Researcher: The target is an isochorismatase family protein from Veillonella, and the site centers on a strand. Such a strand offers two things at once: backbone groups that want hydrogen-bonding partners, and greasy side chains that want covering. Charged residues sit around the rim. How does one small protein answer all of that?

Modeller: That is the question each mutation tests. Everything here, complexes and outcomes alike, comes from a structure prediction model; no assay has measured any of it. The two chains are these.

Target: MNKKGNIMAQALIVIDIQEGLVKENPYNAKNFISNTKAIIQHFRDQNIEVIFIRHSEDEGLLATGSDNWQVYHELKPQENEKIWRNRFAQLKTTNEMLSIN

Starting binder: MKEYEIVVAANDFSDKKFEIPNINFRSEDEDITLEEVVEKVLKAYYKFVKENPDLPLTFEIEIDD

Here is the predicted structure of the unmutated complex.
Amino acid sequence: MNKKGNIMAQALIVIDIQEGLVKENPYNAKNFISNTKAIIQHFRDQNIEVIFIRHSEDEGLLATGSDNWQVYHELKPQENEKIWRNRFAQLKTTNEMLSIN
Amino acid sequence: MKEYEIVVAANDFSDKKFEIPNINFRSEDEDITLEEVVEKVLKAYYKFVKENPDLPLTFEIEIDD
């Protein structure tokens, strides 16, 4: 890994942990959120970049700009941390989300 | 050659497993931006998990761009 003079870059990406999704499955989210908070803190302590990926919709539960669309508040996204749009996948629970939309 | 190690914490509230994959990304494009790397990593991540529904608690993906 470090054979090339420590050129390796590191980052943590945190995908689709958003207010509306946590609210829909609060029981199943508890341990996951606790573990994710610990990992985020570890990477912040090491000065390794933390990037949030946020799913956005034109309308519905995760409509852009809605309270449900925001990164989950307990993750405490910092002012200097990037929040980028998830452009690739539907959520694994898309069928449940589609019934809400 | 640019090399990245990307750790992923992803929302899978329907699964009992907590996934923390490590993704090793390499590119000959010395001008590649972090945003481009993250987009390529996301694309590969979702493709991989879709194709491998019984993944272990942790796994690694290698991407040669």

Researcher: How does the starting binder sit in the model?

Modeller: Its first strand, residues 3 to 11, pairs backbone to backbone with target residues Ala9 to Ile15. Its long helix covers target Ile13, Ile15, Ile51 and Ile53, while binder Phe13 and Phe18 reach target helix residues such as Leu21 and Phe32. At the rim, binder Glu39 forms a salt bridge with target Arg87. This is the first working design.

Researcher: Start with A9V/N11L, two mutations near the end of the binder's first strand. Both side chains become greasier.

Modeller: The prediction stays level, so the working design is unchanged. Val9 keeps Ala9's backbone pairing with target Ile13 and Ile15 and adds contacts with Phe32, Thr36 and Ile39. Asn11 used its side chain to hydrogen-bond to the backbone of target Asp16; Leu11 gives that up for Ile17, Leu21 and Phe32. Perhaps the greasy gain and the polar loss offset each other.

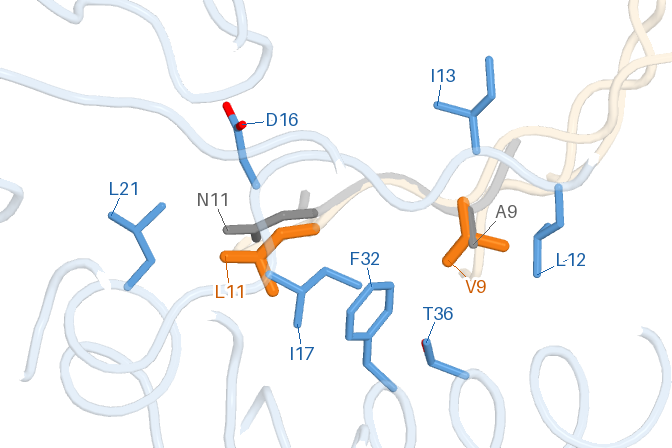
A9V/N11L, with the old side chains in gray, the new ones in orange and target residues including Leu12, Asp16, Leu21 and Phe32 in blue. In every panel, a dashed line is a polar contact in that particular model; the description keeps to bonds found in a majority of the models.

Researcher: Next, A9V/I20R. Valine returns at position 9, now with arginine replacing isoleucine in the loop after the second strand.

Modeller: This pair ranks higher than the starting binder and becomes the working design. Val9 again reaches target Phe32, Thr36 and Ile39 with its backbone pairing intact. Arg20 still lies against Ile39, as Ile20 did. Arginine's long carbon chain may cover that residue while its charge stays near water, but the round cannot divide the credit between the two mutations.

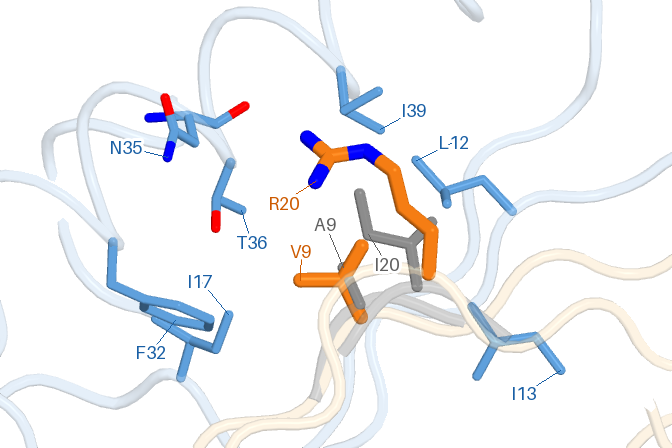
A9V/I20R beside target residues Phe32, Asn35, Thr36 and Ile39.

Researcher: Now I6V/E35V. One trims a strand residue; the other swaps a charged helix residue for a greasy one.

Modeller: The modelled interface deteriorates, and the pair is dropped. Yet the direct contacts survive: residue 6 still meets target Ile13, and residue 35 still meets Trp84. Binder Phe13 loses its touch on Leu98, but the contacts don't really explain the drop, nor say which mutation matters more.

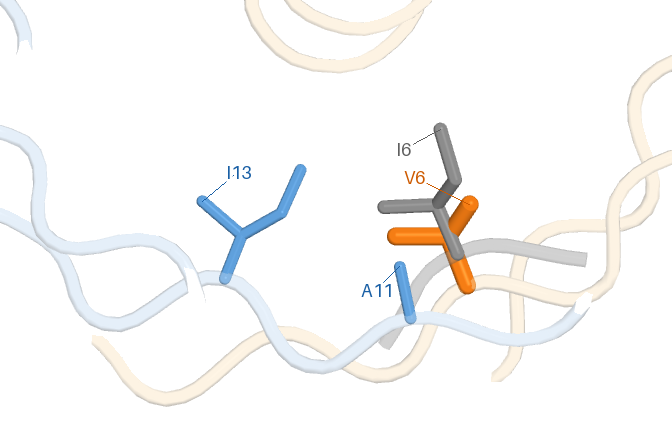
I6V on the binder's first strand, near target Ala11 and Ile13.

Researcher: What about I6A/Y46R? Position 6 shrinks further, and a helix tyrosine becomes arginine.

Modeller: It is a far poorer predicted binder, so the working design stands. Ile6 covered target Ile13, while Tyr46 hydrogen-bonded to Asn86 and lay against Phe88. The model places neither replacement with confidence. Losing greasy bulk and an aromatic ring together is a plausible cause, though the two effects can't be separated.

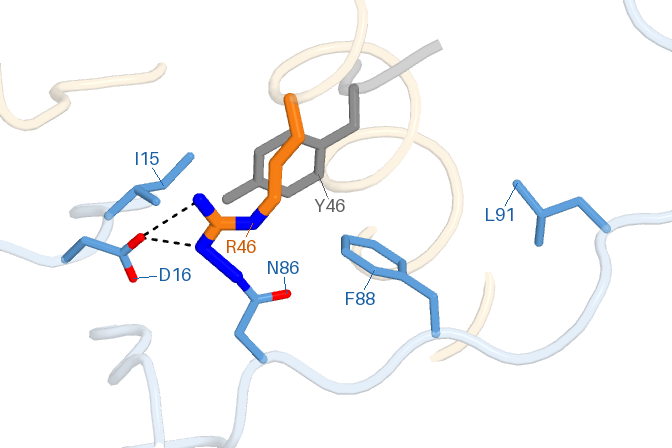
Y46R on the binder's helix, near target Asn86, Phe88 and Leu91.

Researcher: E3D/L42N shortens an acid at the start of the strand and puts a polar residue in the middle of the helix.

Modeller: The modelled interaction gets much weaker, and the mutations are not kept. Glu3 paired through its backbone with target Ala9 and touched Met8; Leu42 sat among Ile15, Ile53 and Phe88. Both replacements lose their reliable contacts, and the whole binder moves on the target. Polar asparagine is probably a poor fit for that greasy pocket, but Asp3 may share the blame.

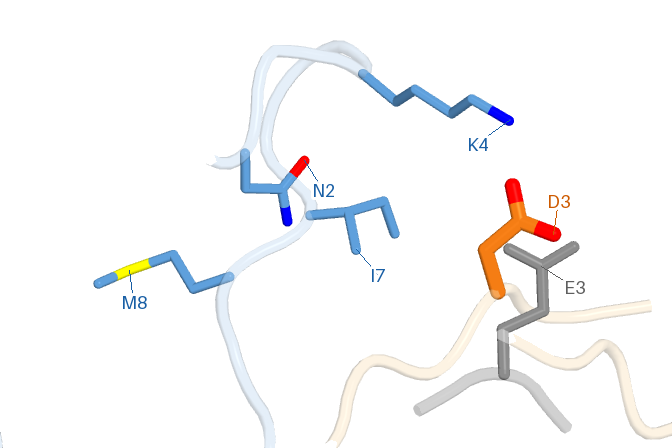
E3D at the start of the binder's first strand, near target Ile7 and Met8.

Researcher: Y45F removes just one hydroxyl from the helix. Does it matter?

Modeller: Hardly: the ranking is about the same, and Tyr45 stays. Either ring rests on target Ile15, and the tyrosine's hydroxyl had no recorded partner. That suggests the ring does the work here.

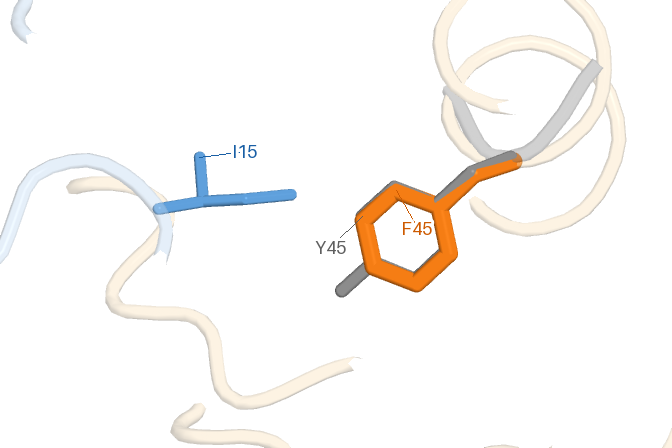
Y45F on the binder's helix, against target Ile15.

Researcher: V7D places a negative charge in the middle of the paired strand.

Modeller: It ranks lower than the working design and is rejected. The backbone pairing with target Ala11 and Ile13 persists, as does contact with Phe43, but the touch on Leu12 disappears and the binder shifts. A likely reason is that a charged side chain is costly beside greasy neighbors.

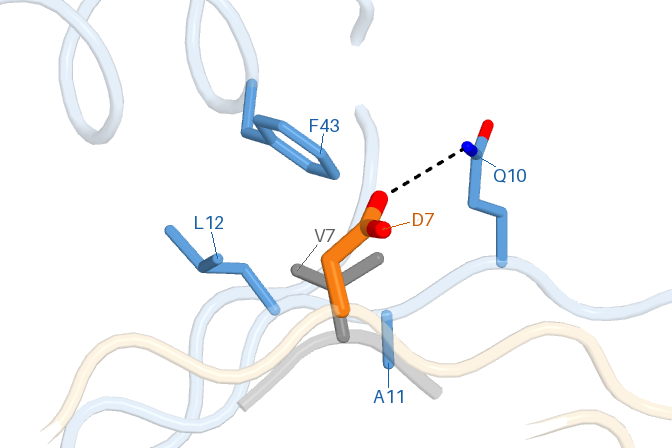
V7D on the binder's first strand, near target Gln10, Ala11, Leu12 and Phe43.

Researcher: E19Y swaps an acid for an aromatic residue on the second strand.

Modeller: The modelled interface improves, and Tyr19 joins the working design. Oddly, neither Glu19 nor Tyr19 has a lasting contact with the target. Nearby, Phe18 now meets target Ala29 and Phe32, and Leu34 meets Glu49, while Phe13 loses Asn25 and Leu98 and Arg20 loses Ile39. Those mixed changes don't account for the gain, so its cause stays open.

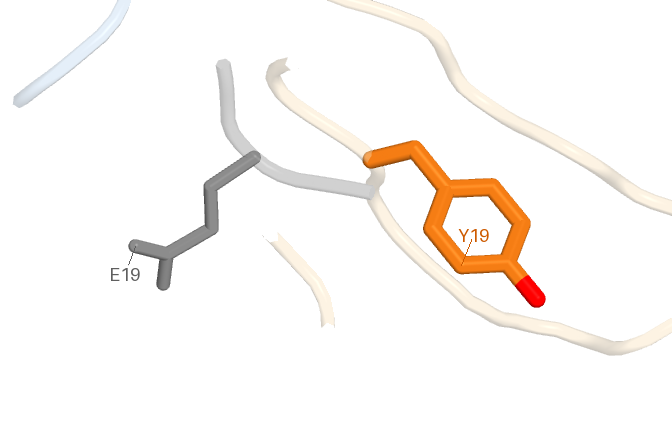
E19Y on the binder's second strand, with the old binder laid onto the new pose and no target residue close enough to be drawn.

Researcher: Then V8A/K43E, which trims a strand valine and reverses a charge on the helix.

Modeller: There is no real change in rank, so neither is adopted. Val8 touched target Ile15; Ala8 touches Ile13 instead. Position 43 lies against Phe88 whether it carries lysine or glutamate. The pair appears tolerated, perhaps because both sites keep a greasy contact.

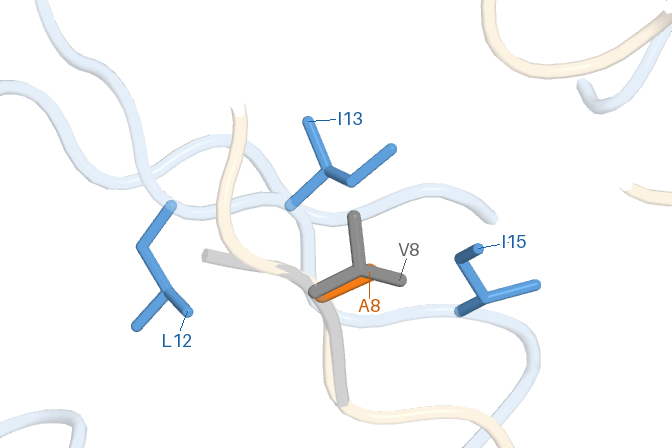
V8A on the binder's first strand, near target Leu12, Ile13 and Ile15.

Researcher: Y4F is another lost hydroxyl, this time on the first strand.

Modeller: The prediction holds steady, and Tyr4 remains. Both rings cover target Ala9. As no hydrogen bond was recorded for the hydroxyl, its removal plausibly costs little.

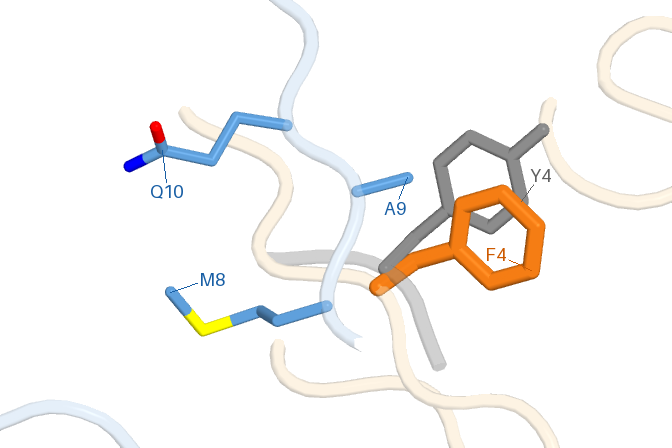
Y4F on the binder's first strand, near target Met8, Ala9 and Gln10.

Researcher: E3K/Y45R changes two sites already tested, adding positive charge at each.

Modeller: This is a poorer predicted binder, and the working design is kept. Lys3 has only a faint hold on target Ile7, Met8 and Ala9, without Glu3's backbone pairing to Ala9. Arg45 still reaches Ile15, but binder Tyr46 loses its hydrogen bond to Asn86. Arginine may be a weak stand-in for an aromatic ring, though the round doesn't isolate it from Lys3.

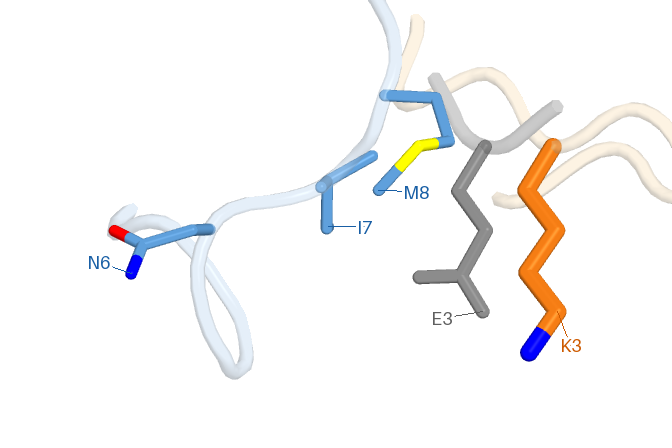
E3K at the start of the binder's first strand, near target Asn6, Ile7 and Met8.

Researcher: D12R reverses the charge at the end of the first strand.

Modeller: It comes out even with the working design, and Asp12 stays. Asp12 made a salt bridge with target Lys92; Arg12, carrying the same charge as that lysine, finds no lasting partner. Meanwhile binder Lys16 gains contact with Pro26 and backbone pairing with Tyr27, which might compensate.

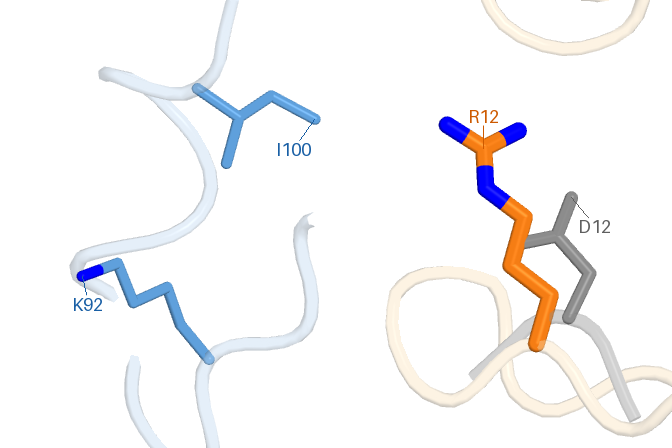
D12R at the end of the binder's first strand, near target Lys92 and Ile100.

Researcher: Y45I keeps position 45 greasy but removes the ring.

Modeller: The modelled interaction gets weaker, so Tyr45 is retained. Ile45 only grazes target Ile15, where tyrosine and phenylalanine both rest firmly. Isoleucine is probably too small to cover the same surface.

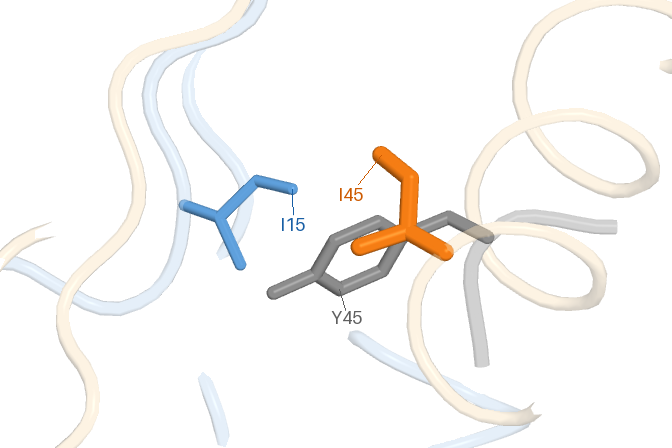
Y45I on the binder's helix, near target Ile15.

Researcher: V7A returns to position 7, this time with a small, uncharged side chain.

Modeller: It ranks level with the working design, which is left alone. Ala7 preserves the backbone pairing with target Ala11 and Ile13 and the contact with Phe43, losing only Leu12, just as Asp7 did. Since alanine holds level where aspartate fell, charge looks like the likelier problem than lost bulk.

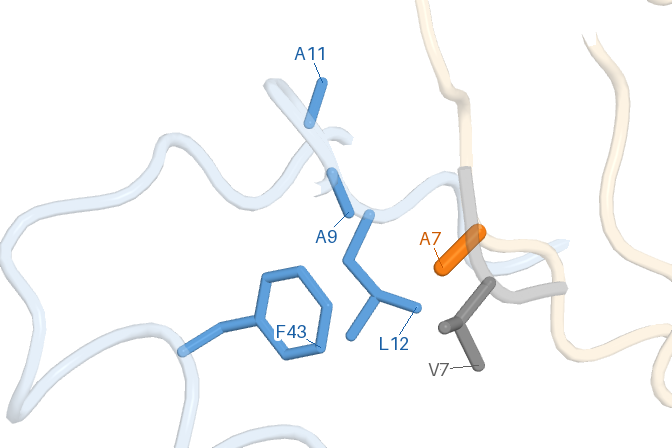
V7A on the binder's first strand, near target Ala9, Ala11, Leu12 and Phe43.

Researcher: N11L/N24R brings back leucine at position 11 and adds an arginine on the third strand.

Modeller: It is a better predicted binder and becomes the working design. Leu11 keeps the backbone pairing with target Ile15 and trades Asn11's link to Asp16 for contacts with Leu21 and Pro26. Arg24 makes only slight contact with Met8. Binder Lys16 also gains a salt bridge with Glu24, contact with Pro26 and backbone pairing with Tyr27. More greasy cover and a new charge pair may both help, but no single mutation earns the credit.

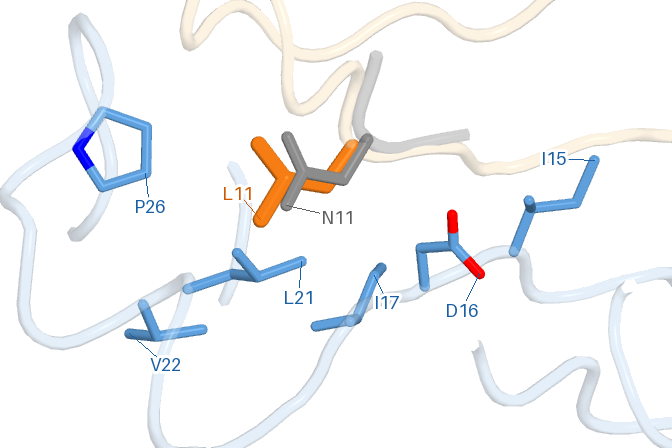
N11L on the binder's first strand, near target Ile15, Asp16, Leu21 and Pro26.

Researcher: F13Y/L57P alters two loop residues.

Modeller: The rank barely moves, and the pair is set aside. Phe13 touched only target Leu21; Tyr13 also reaches Glu24, Leu91, Thr93 and Met97. Residue 57 meets Phe32 before and after. Why the wider contact at position 13 brings no gain isn't clear from the model.

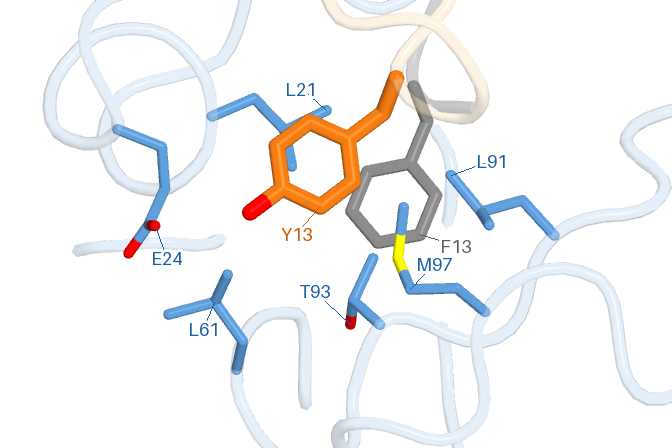
F13Y in the binder's loop, near target Leu21, Glu24, Leu91, Thr93 and Met97.

Researcher: K43I makes that helix position greasy.

Modeller: Again the result is a near tie, and Lys43 stays. Ile43 keeps the contact with target Phe88 and adds Leu91. Elsewhere Val9 loses Phe32, and Lys16 loses Pro26 and its pairing with Tyr27, which could cancel the benefit.

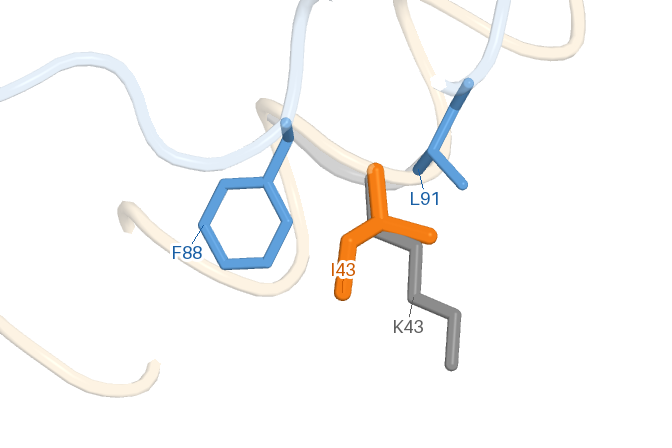
K43I on the binder's helix, near target Phe88 and Leu91.

Researcher: Y4H/L11Y changes two first-strand residues to other ring-bearing side chains.

Modeller: The two designs are about equal, so the mutations are not carried forward. His4 exchanges target Ala9 for a hydrogen bond and contact with Gln10. Tyr11 does what Leu11 did, pairing with Ile15 and covering Leu21 and Pro26. Its ring seems able to replace leucine's greasy surface.

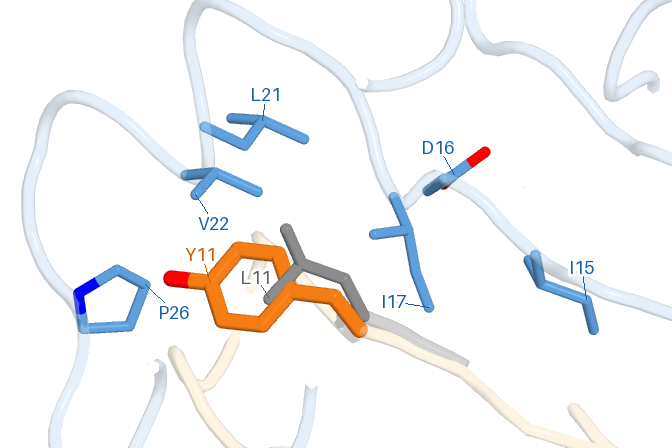
L11Y on the binder's first strand, near target Ile15, Asp16, Leu21 and Pro26.

Researcher: And V41F, which puts a large ring on the helix?

Modeller: The modelled interface deteriorates, and Val41 stays. Val41 touches target Ile13; Phe41 reaches Ile15 instead, while Tyr45 loses its own contact with Ile15. The larger ring may be displacing a neighbor that already does that job.

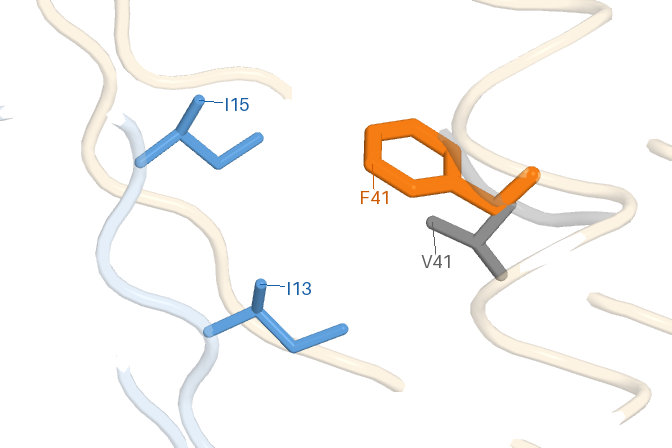
V41F on the binder's helix, near target Ile13 and Ile15.

Researcher: Where does that leave the working design?

Modeller: The best overall is the design from the N11L/N24R round. It carries A9V, N11L, E19Y, I20R and N24R, and is predicted to be a far better binder than the start.

Final binder: MKEYEIVVVALDFSDKKFYRPNIRFRSEDEDITLEEVVEKVLKAYYKFVKENPDLPLTFEIEIDD

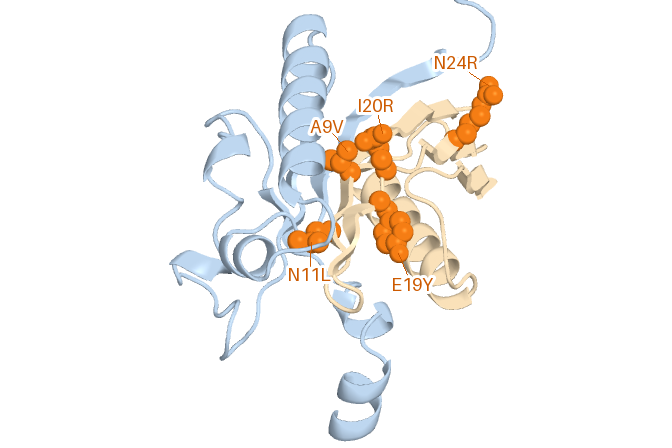
The whole final complex, with the target in pale blue, the binder in pale orange and the side chains that differ from the start as orange spheres.

Researcher: So what does this target want from a binder?

Modeller: First, the predictions favor a strand that pairs with target Ala9 to Ile15. Within it, position 7 should stay uncharged; valine or alanine will do. Valine at 9 and leucine at 11 give greasy cover over Leu12, Phe32, Leu21 and Pro26, though each improved the ranking only alongside another mutation. Position 4 tolerates change.

Researcher: And the helix?

Modeller: Position 45 wants an aromatic ring against Ile15, and 41 favors valine over phenylalanine. Leu42 fits its greasy pocket, and Tyr46 suits Asn86 and Phe88, but their replacements failed only in pairs, so those lessons are less certain. The same doubt covers keeping Ile6 and Glu3 on the strand. Position 43 is forgiving.

Researcher: Where does charge belong?

Modeller: At the rim, facing its opposite: Lys16 toward Glu24, Glu39 toward Arg87. Even there it isn't always essential, since losing Asp12's bridge to Lys92 changes little. What the predictions advise against is charge at position 7, loss of the ring at 45 and extra bulk at 41. Tyr19 helps for reasons the contacts don't reveal.